Mutating a nanobody against very short patch repair endonuclease

The target is very short patch repair endonuclease: MADRLTPEQRRLNMSRIRCRDTKPEFAVRRALHSMGFRYRLHVGDLPGRPDLVLPKWRCVVQVHGCFWHGHGCALFRWPATRQEFWREKIAGNVRRDRRNEAELMERGWRLVTVWECALKGRLRLHEDEFRAALAESVRSAQSQCEISSRPEPPPYEA

The starting nanobody, numbered sequentially along its chain, is: QVQLVESGGGLVQAGGSLRLSCAASESTFSYYYLGWFRQAPGPEREFVATISYNGRNTYYRNSVKGRFTISRDNAKNTVYLQMNNMKPEDTAVYYCAAGFNARNARPESYPYWGQGTQVTVSS

Backbone model:
Amino acid sequence: MADRLTPEQRRLNMSRIRCRDTKPEFAVRRALHSMGFRYRLHVGDLPGRPDLVLPKWRCVVQVHGCFWHGHGCALFRWPATRQEFWREKIAGNVRRDRRNEAELMERGWRLVTVWECALKGRLRLHEDEFRAALAESVRSAQSQCEISSRPEPPPYEA
Amino acid sequence: QVQLVESGGGLVQAGGSLRLSCAASESTFSYYYLGWFRQAPGPEREFVATISYNGRNTYYRNSVKGRFTISRDNAKNTVYLQMNNMKPEDTAVYYCAAGFNARNARPESYPYWGQGTQVTVSS
């Protein structure tokens, strides 16, 4: 099977990407572009090969899938089978993440992490909330910022 | 893989203070979020506090904000819970837990747990 999609399949995939099925990476790129931020994609010589680099702000933006990176949010559930395998697999991913983040910051980069749950699921940020958080994080003086879903409401607040 | 051992539990009078410690066996302790949970009689472990792997972010159950402080010393592989102005409703078995990016108050996000230490607050 060819690695490239047919024109019809590509059009359908782009439609899904722009709608409710938009991958978080594309949502972040679209938000940055719409707000006038200049960015470069997939700079290969940086630790972790971050998704986006904004040189003017000395800032790296990375997008993390909540399962793969062990994010304790409403989207995350441990698999029912092979629990020891998954625990070790995710632990290894997190260790690699910590190492990459430390090295990026040691090289003078600021880091913004966008979690999948910020853009997907019932607790996802509204578009305006996400855009504001992203702009604030990119402009921040803080060396490390994270953007995630709204918090789960406490069970007793009903 | 990660072994967690709580200490510092005991009996304290209402209004008093107690400091819990949790020592970890893992040399990569600084890669984990650490949290404290508690269980009074009943089925659910209740979130108390969590601290991020680098110590920069802390999260608290509303009923303990201003009274409890979570902190960590990554050189000693230890997390602490300083509990001030304690109340009888704080009586529980307190558990240390380790997870990866556990920002929510959800016990299922934490794959590693200690055995617990009893805290009893007398009126």

All structures here are modeled, and every effect on binding is a prediction drawn from them rather than a measurement.

The first candidate combines L34M in the nanobody's CDR1 with P111L in CDR3. L34 has no lasting contact with the target, while P111 rests against target W78 and R87. The pair is predicted to be severely damaging, and no reliable bound arrangement emerges. Losing proline's rigid ring may loosen CDR3, but L34M could also be responsible. The starting sequence remains the working design.

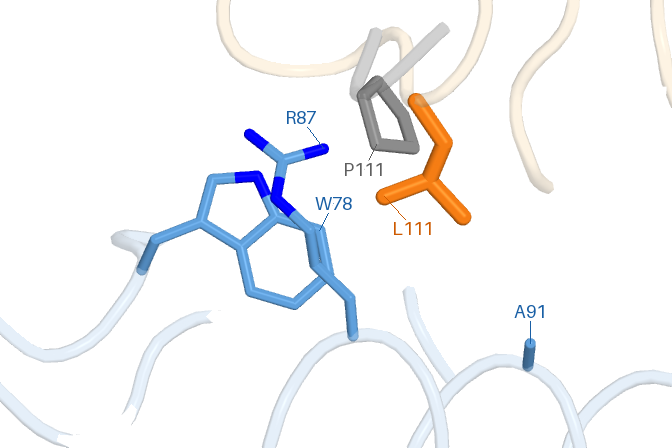
P111L near target W78, R87 and A91, with the old side chain in gray, the new one in orange and target residues in blue. Throughout, dashed lines are the polar contacts of just the one model drawn; some don't hold up in repeat predictions, and the text doesn't count them.

F100Y adds a hydroxyl to a CDR3 ring that nestles among target W78, I90, A91 and V94, while its backbone hydrogen-bonds to target R98. The predicted effect is negative. Tyrosine keeps these contacts, but nanobody P111 loses touch with target R87. The hydroxyl finds no partner on the target and probably suits this greasy patch poorly, so phenylalanine stays.

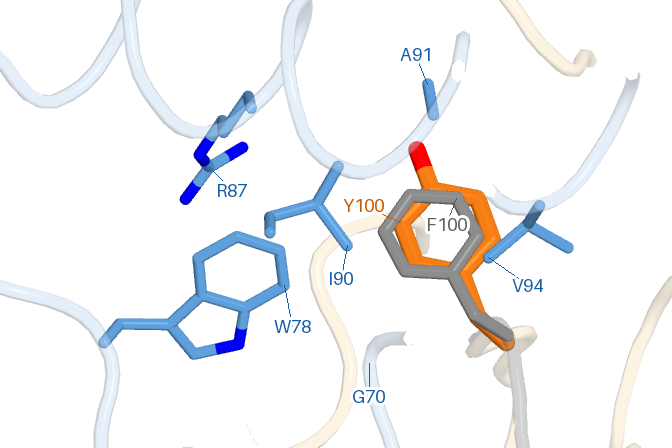
F100Y among target W78, I90, A91 and V94.

Next come R56Y in CDR2 and N101T in CDR3. R56 hydrogen-bonds to target S143. N101 lies against target H71 and W115, hydrogen-bonds to R98 and the backbone of H69, and pairs its own backbone with G70 and G72. Together the mutations are predicted to be highly damaging, leaving the nanobody's placement uncertain. Shorter, branched threonine may be unable to sustain that network, though its effect cannot be separated from R56Y. Neither is kept.

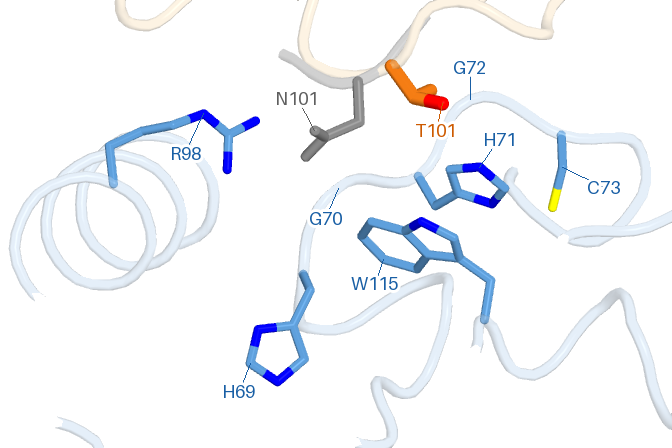
N101T beside target H69 through C73, R98 and W115.

S109Y enlarges a CDR3 serine that only grazes target G72 and W78. This mutation is predicted to be advantageous. The tyrosine lies against target G72, C73, F76 and E152, and hydrogen-bonds to E152 and the backbone of C73, while its own backbone bonds to W78. Nanobody R106 also no longer sits close to the like-charged target R77. The likely gain comes from filling underused space with a ring whose hydroxyl has polar partners. S109Y enters the working design.

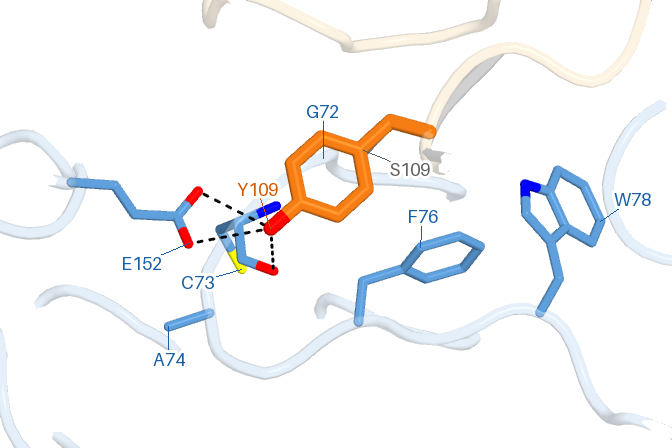
S109Y with target G72, C73, F76, W78 and E152.

F100V shrinks the nanobody ring that now contacts target G70, W78, I90, A91 and V94. The predicted effect is strongly negative. Valine reaches only V94, the backbone bond to target R98 disappears, and neighboring N101 loses its backbone pairing with target G70. Being hydrophobic is apparently not enough, since the side chain must also span the patch. F100 is retained.

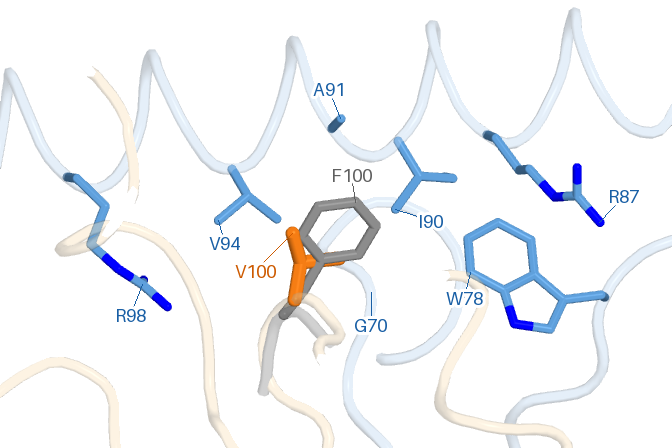
F100V facing target G70, W78, I90, A91, V94 and R98.

Another candidate pairs Y53R with P111G. In CDR2, Y53 leans on target R98 and hydrogen-bonds to E101 and Q144; P111 sits against target W78 and R87. The combination is predicted to be severely damaging and yields no dependable model of the complex. An arginine beside target R98 could be repelled, and glycine could make CDR3 too flexible, but the two effects are not separated. Both mutations are dropped.

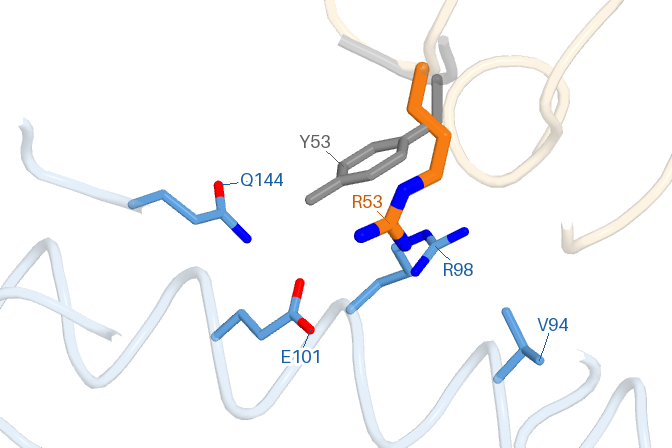
Y53R, laid onto the earlier design's pose, near target V94, R98, E101 and Q144.

N101Y replaces the asparagine that links the target's H69 to G72 loop with R98 and W115. It is predicted to be damaging. Tyrosine touches target H69, G70, H71, R98 and W115, keeps hydrogen bonds to G72 and R98, and adds one to D97. However, the bonds to the backbones of H69 and G70 are gone. Precise pairing with this loop seems to matter more than extra surface contact, and N101 stays.

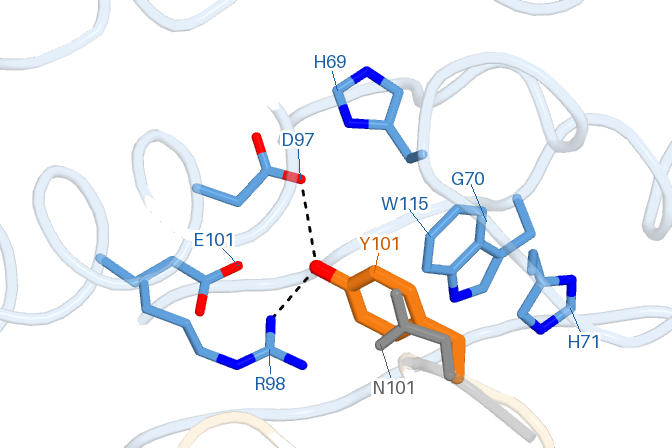
N101Y among target H69, G70, H71, D97, R98 and W115.

A105G and P111D both alter CDR3, where A105 brushes target P155 and P111 meets W78 and R87. Their predicted effect is negative. G105 remains marginal, while D111 gains a salt bridge with target R87 and a hydrogen bond to W78. Meanwhile, nanobody F100 loses target W78 and I90, and Y109 loses F76. Either mutation may have reshaped the loop, and the new salt bridge does not appear to repay the lost hydrophobic contact. The working design is unchanged.

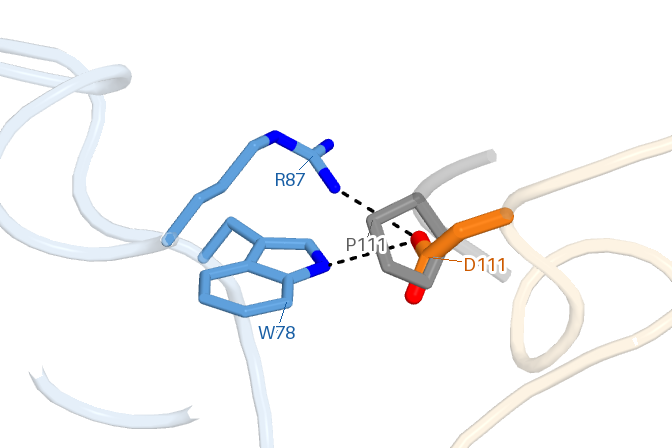
P111D next to target W78 and R87.

N101Q keeps the amide of the residue bonded to target H69 and R98 but lengthens it by a methylene group. This is predicted to be highly damaging. Glutamine preserves the backbone pairing with target G70 and G72 and the contact with H71 and W115, yet bonds to neither H69 nor R98. The amide probably overshoots its partners. Tyrosine kept a bond to R98, which may be why it cost less. Asparagine is retained.

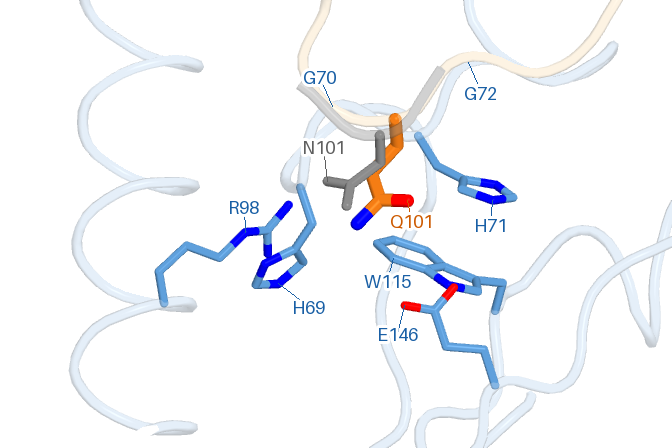
N101Q with target H69 through G72, R98 and W115.

Y110D puts a small acid in place of a CDR3 tyrosine that has only a glancing contact with target W78. The predicted effect is strongly negative, and the nanobody no longer settles into a credible position. Target contacts do not explain this. Y110 may support the fold of CDR3 itself, and it stays.

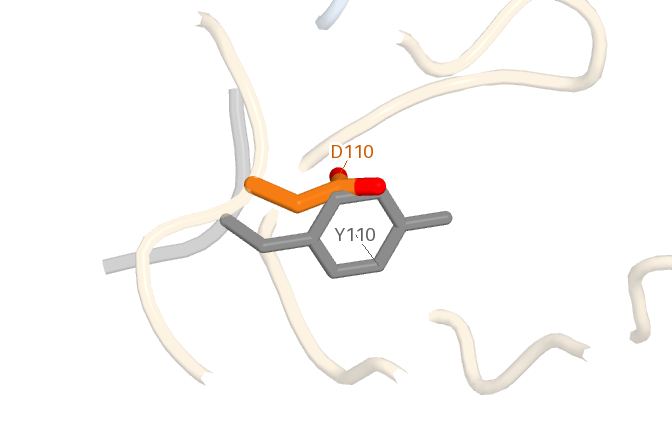
Y110D, with no target residue close enough to be drawn.

Y112S removes a ring at the end of CDR3 that lies along target R87. The mutation is predicted to be damaging. Serine makes no consistent target contact, and nanobody R106 loses its contact with target E152. A flat aromatic ring is a good partner for an arginine side chain, and serine is probably too short to substitute. Y112 is kept.

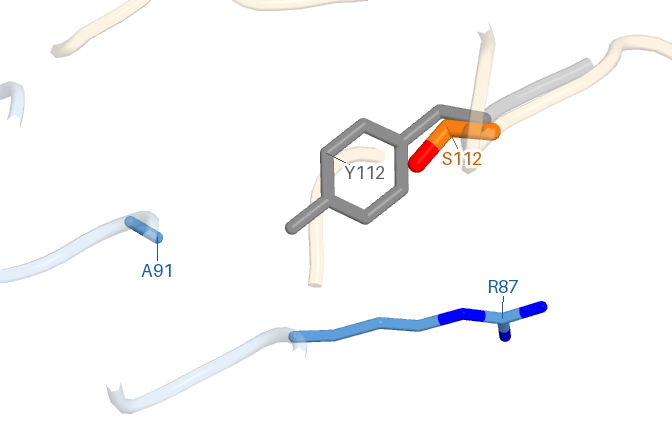
Y112S near target R87 and A91.

Y53W and N101V are tried together, changing the nanobody tyrosine that meets target R98, E101 and Q144 and the asparagine that grips the H69 to G72 loop. The pair is predicted to be severely damaging, with no trustworthy binding geometry. Tryptophan lacks tyrosine's hydroxyl and valine's side chain cannot hydrogen-bond. The result fits the other substitutions at 101, although Y53W may share the blame. Neither carries forward.

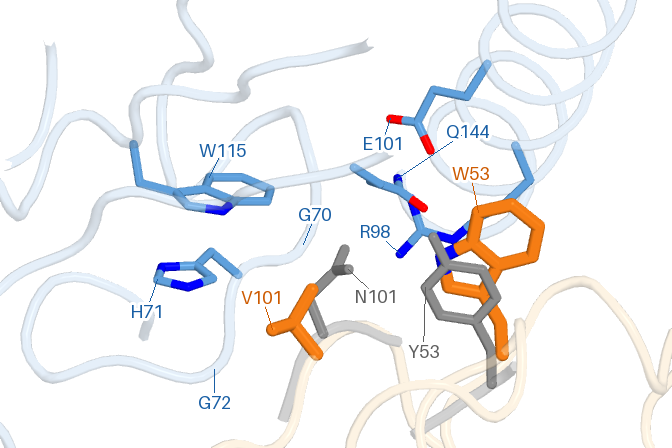
N101V and Y53W with target G70, H71, G72, R98, E101, W115 and Q144.

Y31R changes a CDR1 tyrosine that rests on target R95 and R98 and bonds to R98 through its backbone. The predicted effect is strongly negative. Only the backbone bond survives, and nanobody R106 again loses target E152. Bringing a positive charge to this arginine-rich helix likely causes repulsion, so the mutation is discarded.

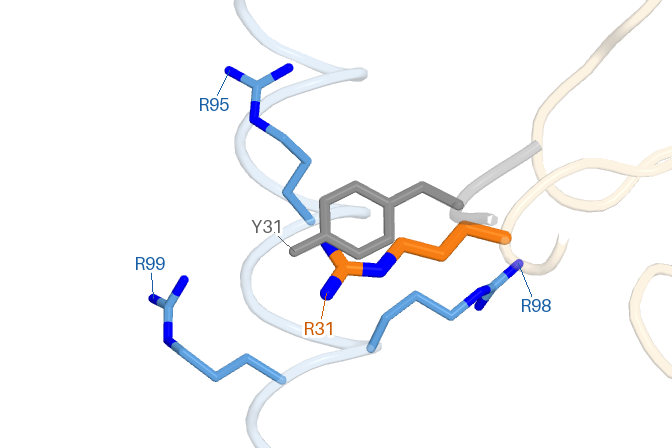
Y31R beside target R95, R98 and R99.

Y31V changes the same tyrosine against target R95 and R98, this time alongside R103L. In CDR3, R103 hydrogen-bonds to target S148 and S149. The combination is predicted to be advantageous. V31 tucks against target V94 and R95 and keeps the backbone bond to R98, while L103 has no persistent target contact. Nanobody A102 gains contact with target G72, and Y53 loses its bond to target E101. A compact, uncharged side chain may suit the helix, or replacing R103 may let CDR3 settle, but neither mutation can be credited alone. Both join the working design.

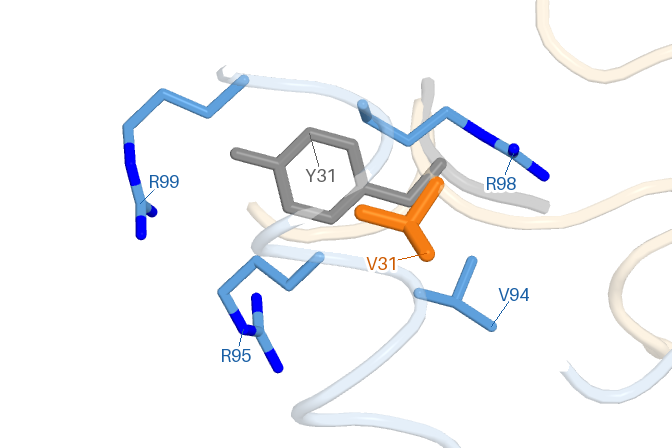
Y31V beside target V94, R95, R98 and R99.

F100T puts a small polar residue in place of the ring covering target W78, I90, A91 and V94. It is predicted to be highly damaging. Threonine merely skims target G70 and G72, N101 loses target H71, and P111 loses a backbone bond to target R87. New contacts form from nanobody Y33 to target E146, N54 to Q144 and A102 to H71, but they apparently cannot make up for the vacated hydrophobic patch. F100 stays.

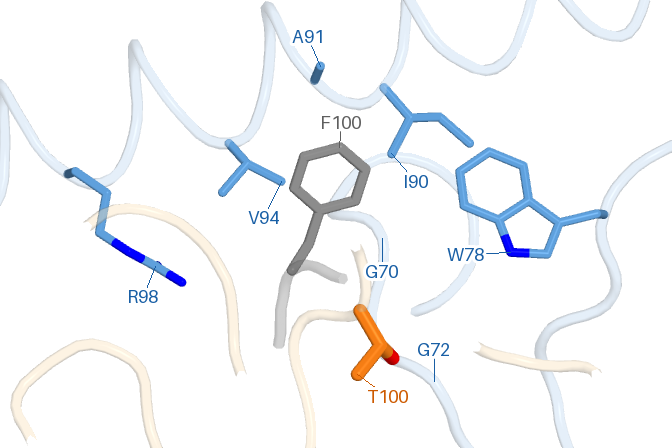
F100T with target G70, G72, W78, I90, A91 and V94.

T28D in CDR1 is paired with A102T in CDR3. T28 touches target R95, and A102 touches target G72. The pair is predicted to be tolerated, with essentially no change. Both contacts become faint, while nanobody N104 gains a hydrogen bond to target E152. The aspartate forms no salt bridge with R95, a reminder that nearby opposite charges need not pair. With no clear gain, the working design stands.

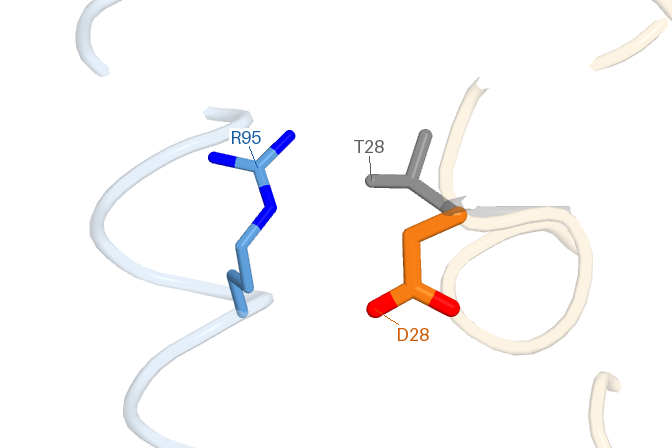
T28D near target R95.

Y109G strips away the nanobody side chain that engages target G72, C73, F76 and E152. The predicted effect is strongly negative. Glycine keeps only a trace of contact with G72, and nanobody A102 loses that residue too. Hydrogen bonds appear from N54 to target Q144 and from the E108 backbone to target W78, without compensating. Together with S109Y, this suggests that the tyrosine side chain is a real anchor, and it is retained.

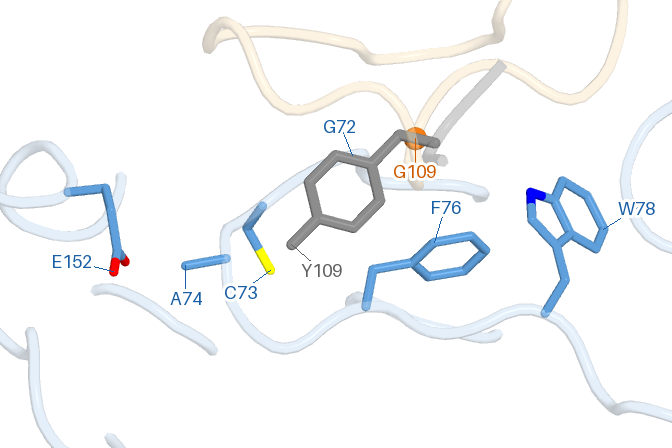
Y109G with target G72, C73, F76, W78 and E152.

The best design overall carries Y31V, R103L and S109Y. It has a confidently modeled interface and is predicted to be a large improvement on the start: QVQLVESGGGLVQAGGSLRLSCAASESTFSVYYLGWFRQAPGPEREFVATISYNGRNTYYRNSVKGRFTISRDNAKNTVYLQMNNMKPEDTAVYYCAAGFNALNARPEYYPYWGQGTQVTVSS

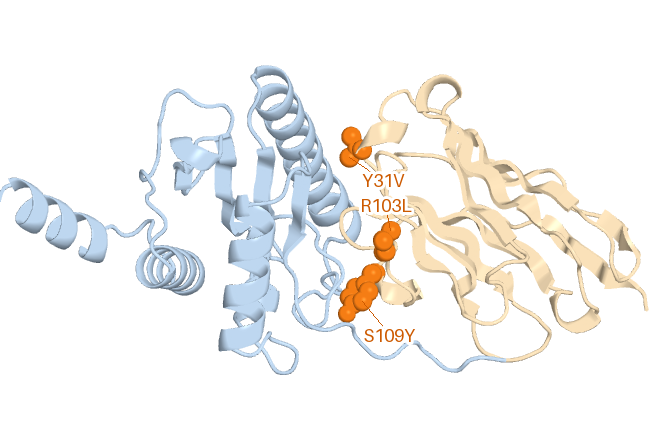
The final complex, with the target in pale blue, the nanobody in pale orange and side chains that differ from the start as orange spheres.

Against this target, the predictions favor an interface carried mainly by CDR3. Nanobody position 100 does best with phenylalanine, large and nonpolar, spanning target W78, I90, A91 and V94. Position 101 favors asparagine, whose short amide reaches both the H69 backbone and R98. Position 109 favors tyrosine, which fills the space by C73 and F76 and bonds to E152. Aromatic residues at 110 and 112 are worth keeping, the latter against target R87. Position 31 accommodates an uncharged side chain such as valine against the helix. Nanobody Y53, R56 and P111 also contact the target and are prudent to keep, though they were only changed in pairs.

The predictions disfavor a positive charge at 31 beside target R95 and R98, a smaller or more polar residue at 100, a longer side chain at 101, and stripping the rings from 109, 110 or 112. They also caution against trading established hydrophobic contact for a new salt bridge or scattered hydrogen bonds.